User: The target is a PadR family transcriptional regulator from Gemmatimonadota.

Target sequence: MTALAPRDLLILAVLADGPSHGYGIIKAVEDRSEHDVLLDPANLYRCLRRMSADGWIDEVEARTGDDRRRTYRITAKGRAILRHEARRLESLLRGLRPSLAGQKR

Starting nanobody, numbered sequentially along the chain: EVQLVESGGGLVQPGGSLRLSCAASDYLSRFAFMGWYRQAPGKGREFVAAIFNDGNIKYADSVKGRFTISRDNSKNTVYLQMNSLRAEDTAVYYCAALDRSDPDKEYWGQGTQVTVSS

Every structure and outcome here is computed by a prediction model, with no binding measured.

The first step is F33→L in the binder's CDR1, where the phenylalanine rests against the target's P41, A42 and Y45. What happens?

Advisor: The predicted effect is strongly negative, and the nanobody no longer docks convincingly. Leucine is hydrophobic too, but probably cannot replace a broad, flat ring on this helical surface.

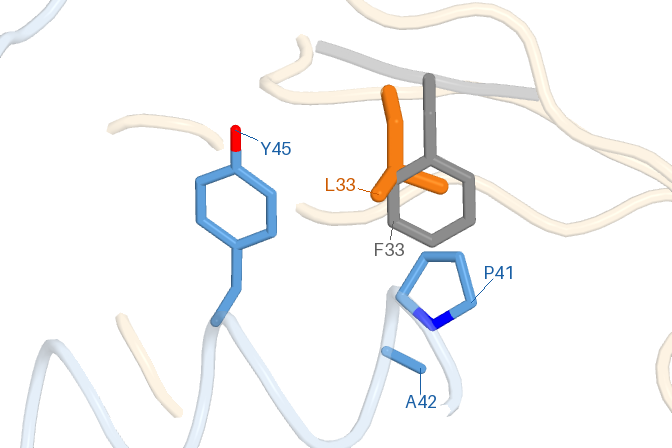
F33→L beside target P41, A42 and Y45, with the old side chain gray, the new one orange and the target's residues blue. The close-ups each come from a single predicted structure, whose polar contacts are dashed; the text follows the consensus of the predictions, so the two can differ.

User: What about F52→Y in CDR2? The original ring lies against the target's Y23, I26 and P41.

Advisor: The modelled interface deteriorates sharply, leaving no reliable pose. Tyrosine adds only a hydroxyl, so this nonpolar spot may lack room or a hydrogen-bond partner for it.

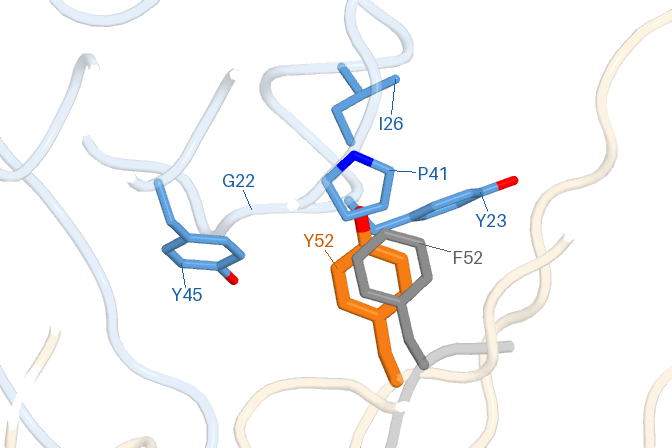
F52→Y near target Y23, I26 and P41.

User: And D54→W, where the CDR2 aspartate only grazes the target's H21 and R69?

Advisor: That is predicted to be neutral, so the start remains the running best. The tryptophan leans on target D67 and R69, apparently at an edge open enough for a large ring.

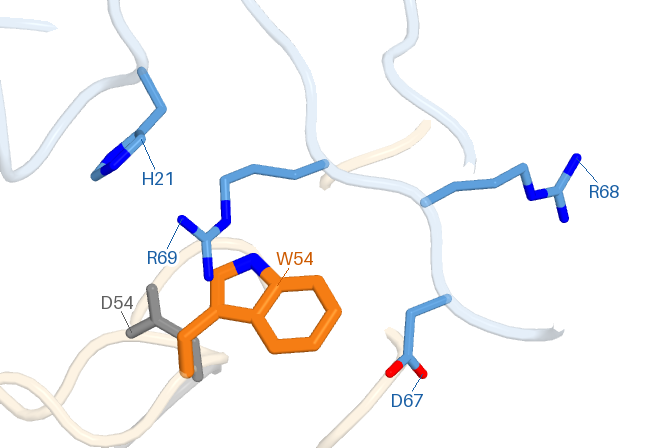
D54→W near target D67, R68 and R69.

User: Next is A50→P/S101→F. A50 in CDR2 just brushes target P41, and the backbone of S101 in CDR3 hydrogen-bonds to target R70.

Advisor: The pair is predicted to be very damaging, with no dependable placement of the binder. Proline could distort its strand, or phenylalanine could crowd the loop, but neither is tested alone.

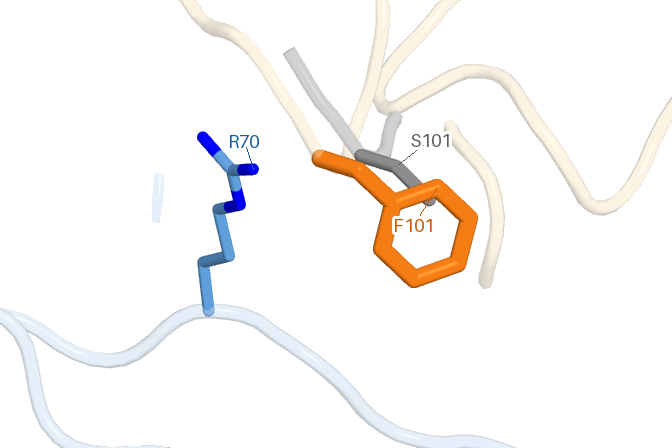
S101→F beside target R70.

User: How does I57→Y/L98→N fare? I57 in CDR2 hardly reaches target Y23, while L98 in CDR3 sits against target Y45.

Advisor: It is predicted to be tolerated, without a gain. Y57 stays marginal and N98 still meets Y45, suggesting that leucine is not essential there. Binder A32 also settles against Y45, and D54 forms a salt bridge with target R69.

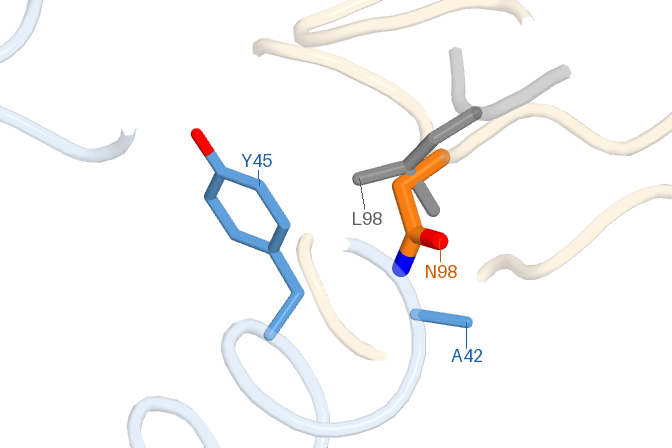
L98→N near target A42 and Y45.

User: Consider F52→V/D104→I. F52 contacts target Y23, I26 and P41, and D104 in CDR3 makes a salt bridge with target R49.

Advisor: The predicted effect is severely negative, and no credible pose emerges. Valine probably underfills the ring's space, and isoleucine cannot pair with a charge, though their shares of the loss are unknown.

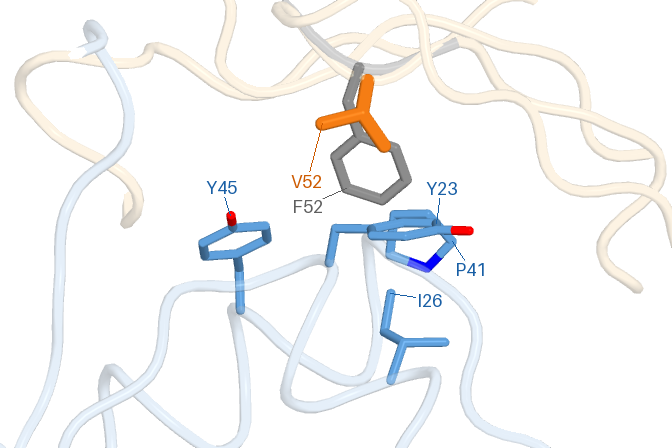
F52→V near target Y23, I26 and P41.

User: What of N56→Y/P103→Q? N56 in CDR2 lies against target Y23, and P103 in CDR3 against target R70.

Advisor: The modelled interface is about as good as before. Y56 keeps the Y23 contact, Q103 merely skims target R49, and binder F52 loses its packing with I26. Neither new side chain seems to add much.

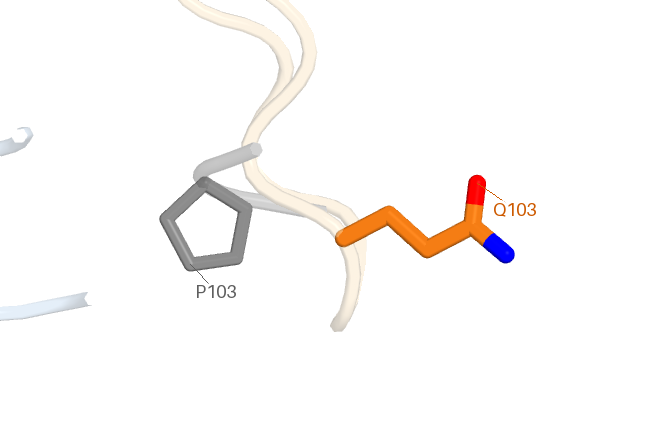
P103→Q, with the old binder laid onto the new pose and no target residue close enough to draw.

User: Suppose the swap is F33→Y, at the ring touching target P41, A42 and Y45.

Advisor: It is predicted to be neutral. Y33 holds P41 and Y45 but not A42, while binder A50 meets P41 and D54 pairs with target R69. Since leucine fares so poorly here, the aromatic ring is probably what matters.

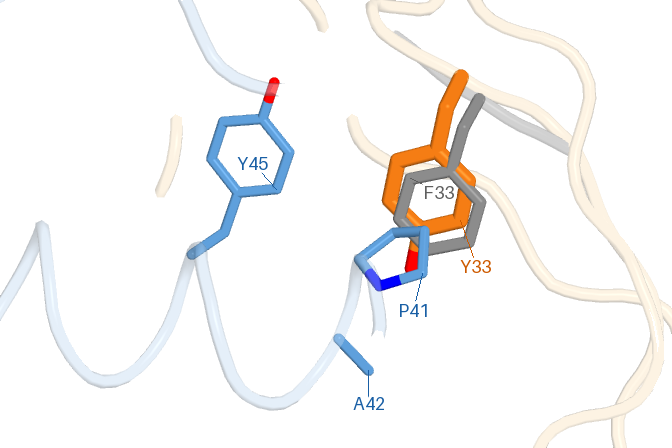
F33→Y beside target P41, A42 and Y45.

User: And F33→Y/F52→L? Both original rings touch target P41, with F33 also on A42 and Y45, and F52 on Y23 and I26.

Advisor: This is predicted to be highly deleterious, and the docking becomes unreliable. F33→Y alone is tolerated, which points to F52→L. Position 52 seems to need the shape of phenylalanine as well as its hydrophobicity.

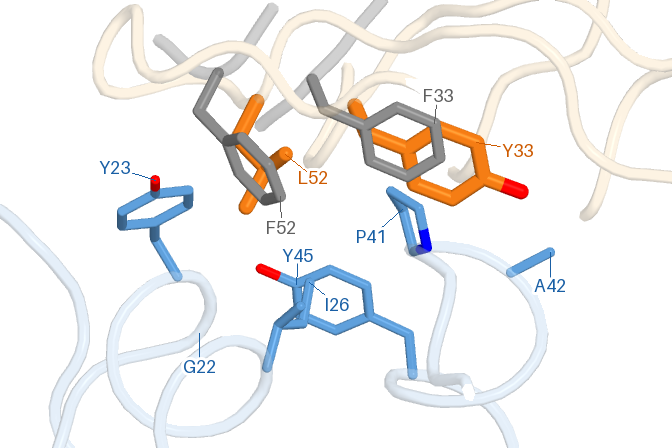
F33→Y/F52→L near target Y23, I26, P41 and Y45.

User: Now A32→N/P103→L. A32 in CDR1 scarcely meets target Y45, and P103 rests on target R70.

Advisor: The modelled interface improves, making this the running best. N32 packs against Y45, while L103 lies on Y45 and R49 and forms a backbone hydrogen bond with R49. Binder D54 gains the R69 salt bridge, and S101 loses its bond to R70. Fuller coverage of the helix bearing Y45 may explain the gain, but neither swap can be credited alone.

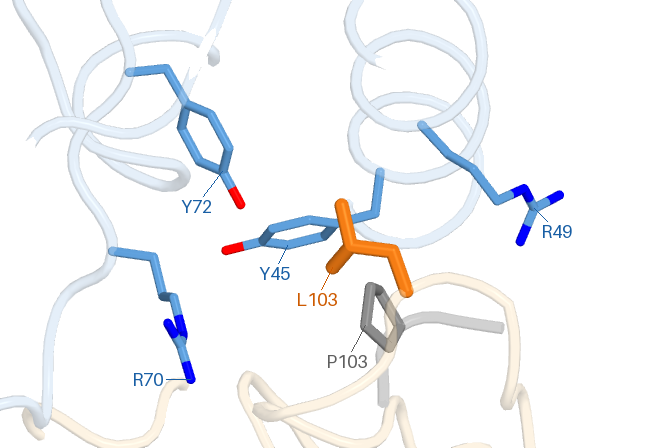
P103→L near target Y45, R49 and R70.

User: On that background, what does L98→V do? The leucine contacts target Y45.

Advisor: It is predicted to be beneficial, and the running best now carries N32, V98 and L103. Valine still touches Y45, so that contact does not explain the gain. Its shorter, branched side chain might steady the base of CDR3.

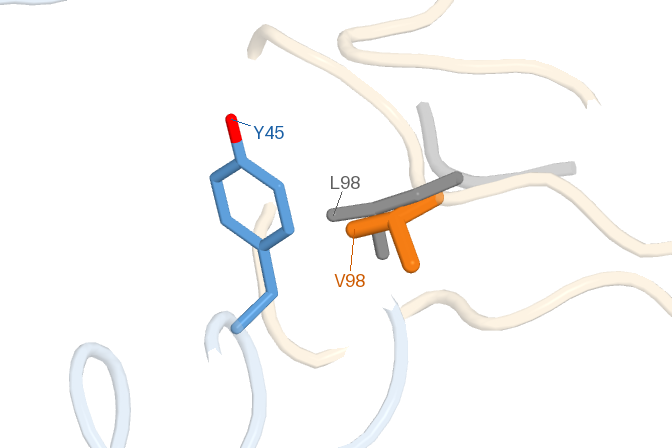
L98→V beside target Y45.

User: What about D104→Y, at the aspartate paired with target R49?

Advisor: The swap is predicted to be tolerated, and the running best stands. Y104 packs against target R49 and Y72 and hydrogen-bonds to E59, while binder L103 loses a contact it has in the running best, with target L48. The new interactions plausibly offset the missing salt bridge.

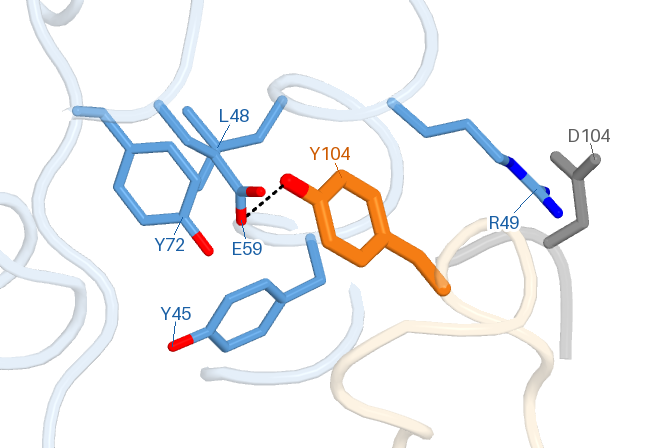
D104→Y near target R49, E59 and Y72.

User: Then F33→G, removing the side chain that covers target P41, A42 and Y45?

Advisor: The predicted effect is strongly negative. G33 makes no lasting contact, and binder L103 slips off target L48. Binder A50 reaches P41, but presumably cannot fill the gap left by the ring.

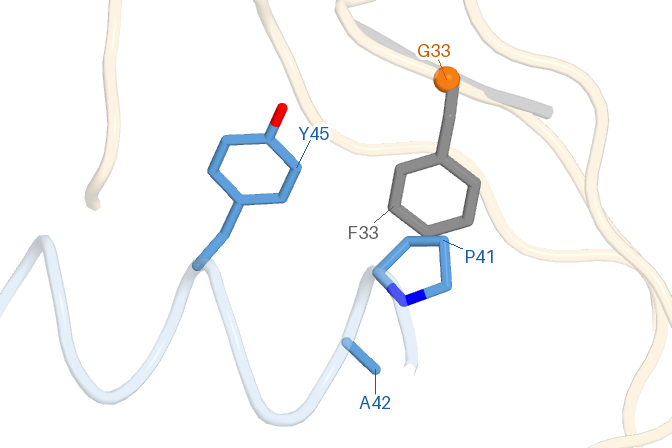
F33→G near target P41, A42 and Y45.

User: Take F33→M/R100→L. F33 covers that same patch. R100 in CDR3 makes a salt bridge and hydrogen bond with target D67, and its backbone bonds to target R70, whose like charge is close by.

Advisor: The modelled interface deteriorates badly. M33 touches P41 and Y45 but not A42, and binder A50 meets P41. L100 keeps only the backbone bond to R70. Losing the ring, the D67 pairing or both could be responsible.

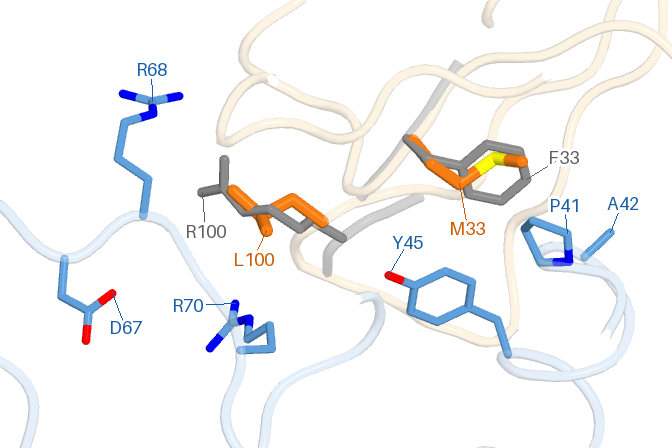
F33→M/R100→L near target P41, Y45, D67 and R70.

User: How about N53→E in CDR2? The asparagine lies against target R68 and hydrogen-bonds to its backbone.

Advisor: That is predicted to be neutral and is not carried forward. E53 gives up R68 and only brushes R69, so the asparagine's bond looks dispensable. Nearby arginines do not guarantee a glutamate a salt bridge.

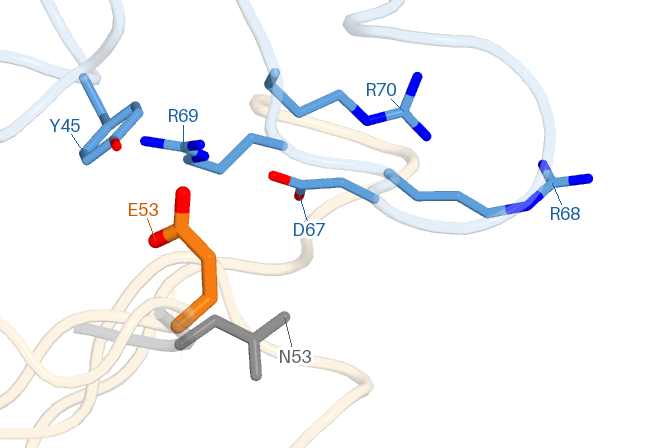
N53→E near target R68 and R69.

User: And F33→L/N53→D, changing both the ring on target P41, A42 and Y45 and the residue bonded to target R68?

Advisor: Together they are predicted to be very damaging. L33 keeps P41 and Y45, and D53 is barely in reach of R68 and R69. In the binder's framework, Y37 loses its packing on target A42 and F47 its packing on D40, while D104 loses the R49 salt bridge. F33→L is the likelier cause, given its earlier effect alone.

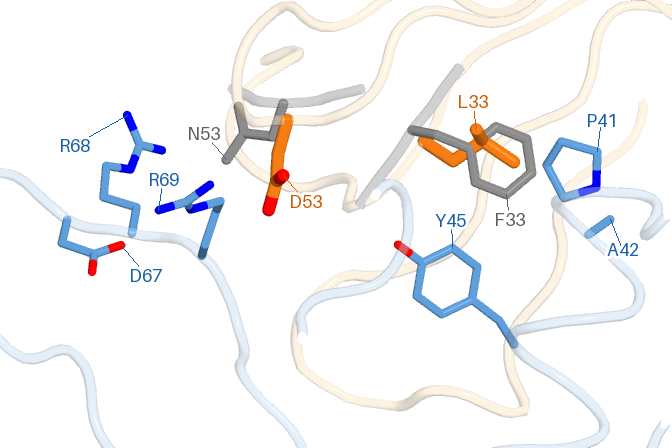
F33→L/N53→D near target P41, Y45, R68 and R69.

User: What does I57→L do, where the isoleucine only grazes target Y23?

Advisor: The predicted effect is negligible, leaving the running best in place. Leucine is just as peripheral, so the target probably has little chance to distinguish them.

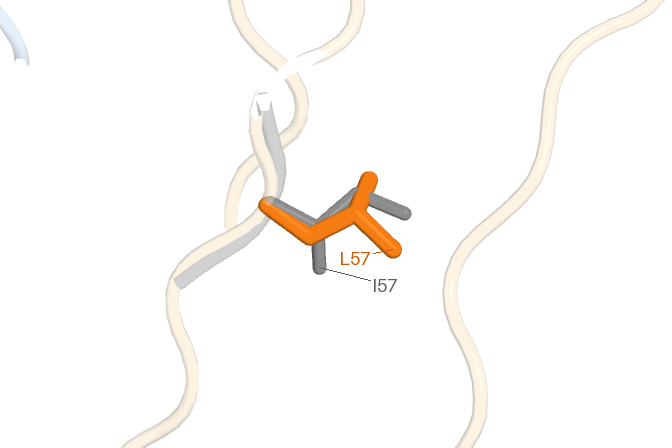
I57→L, with no target residue close enough to draw.

User: What about D54→S/N56→H? D54 now has a salt bridge with target R69 and a backbone hydrogen bond to R68, and N56 touches target Y23.

Advisor: The pair is predicted to be deleterious. S54 still contacts R69 but loses both polar interactions, while H56 stays on Y23. Those losses may matter, although tryptophan at 54 is tolerated in the starting design and histidine could also contribute.

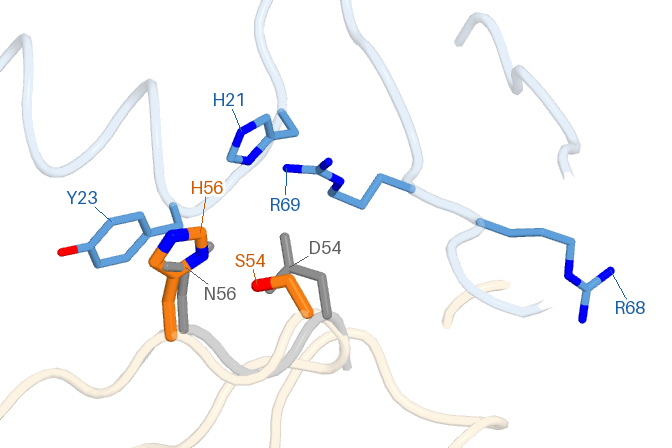
D54→S/N56→H near target Y23, R68 and R69.

User: Which design is best overall, and what does this target want?

Advisor: The best carries A32→N/L98→V/P103→L, and its modelled interface is confident and far better than the start's.

Final sequence: EVQLVESGGGLVQPGGSLRLSCAASDYLSRFNFMGWYRQAPGKGREFVAAIFNDGNIKYADSVKGRFTISRDNSKNTVYLQMNSLRAEDTAVYYCAAVDRSDLDKEYWGQGTQVTVSS

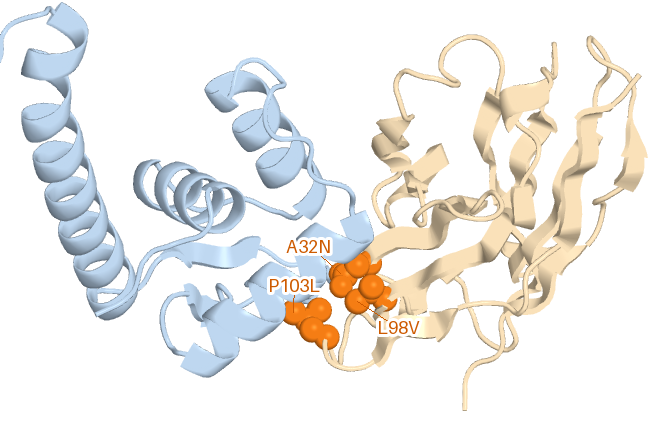
The final complex, with the target pale blue, the binder pale orange and the side chains that differ from the start as orange spheres.

The predictions favor a core of aromatic rings around target P41: phenylalanine or tyrosine at binder position 33, reaching Y45, and phenylalanine at 52, against Y23 and I26. Framework Y37 and F47 sit alongside at target D40, though they are never varied. Along the Y45 helix, the favored set is a small polar N32, a compact V98 and a hydrophobic L103 on L48 and R49.

Around this core, the model pairs opposite charges: binder D54 with target R69, K58 with E30, R100 with D67, D104 with R49 and E106 with R46. Not all seem essential, since tyrosine can serve at 104, and positions 53 and 57 also accept substitutes. Above all, the predictions argue against a nonaromatic side chain at 33, and against shrinking F52 or adding a hydroxyl to it.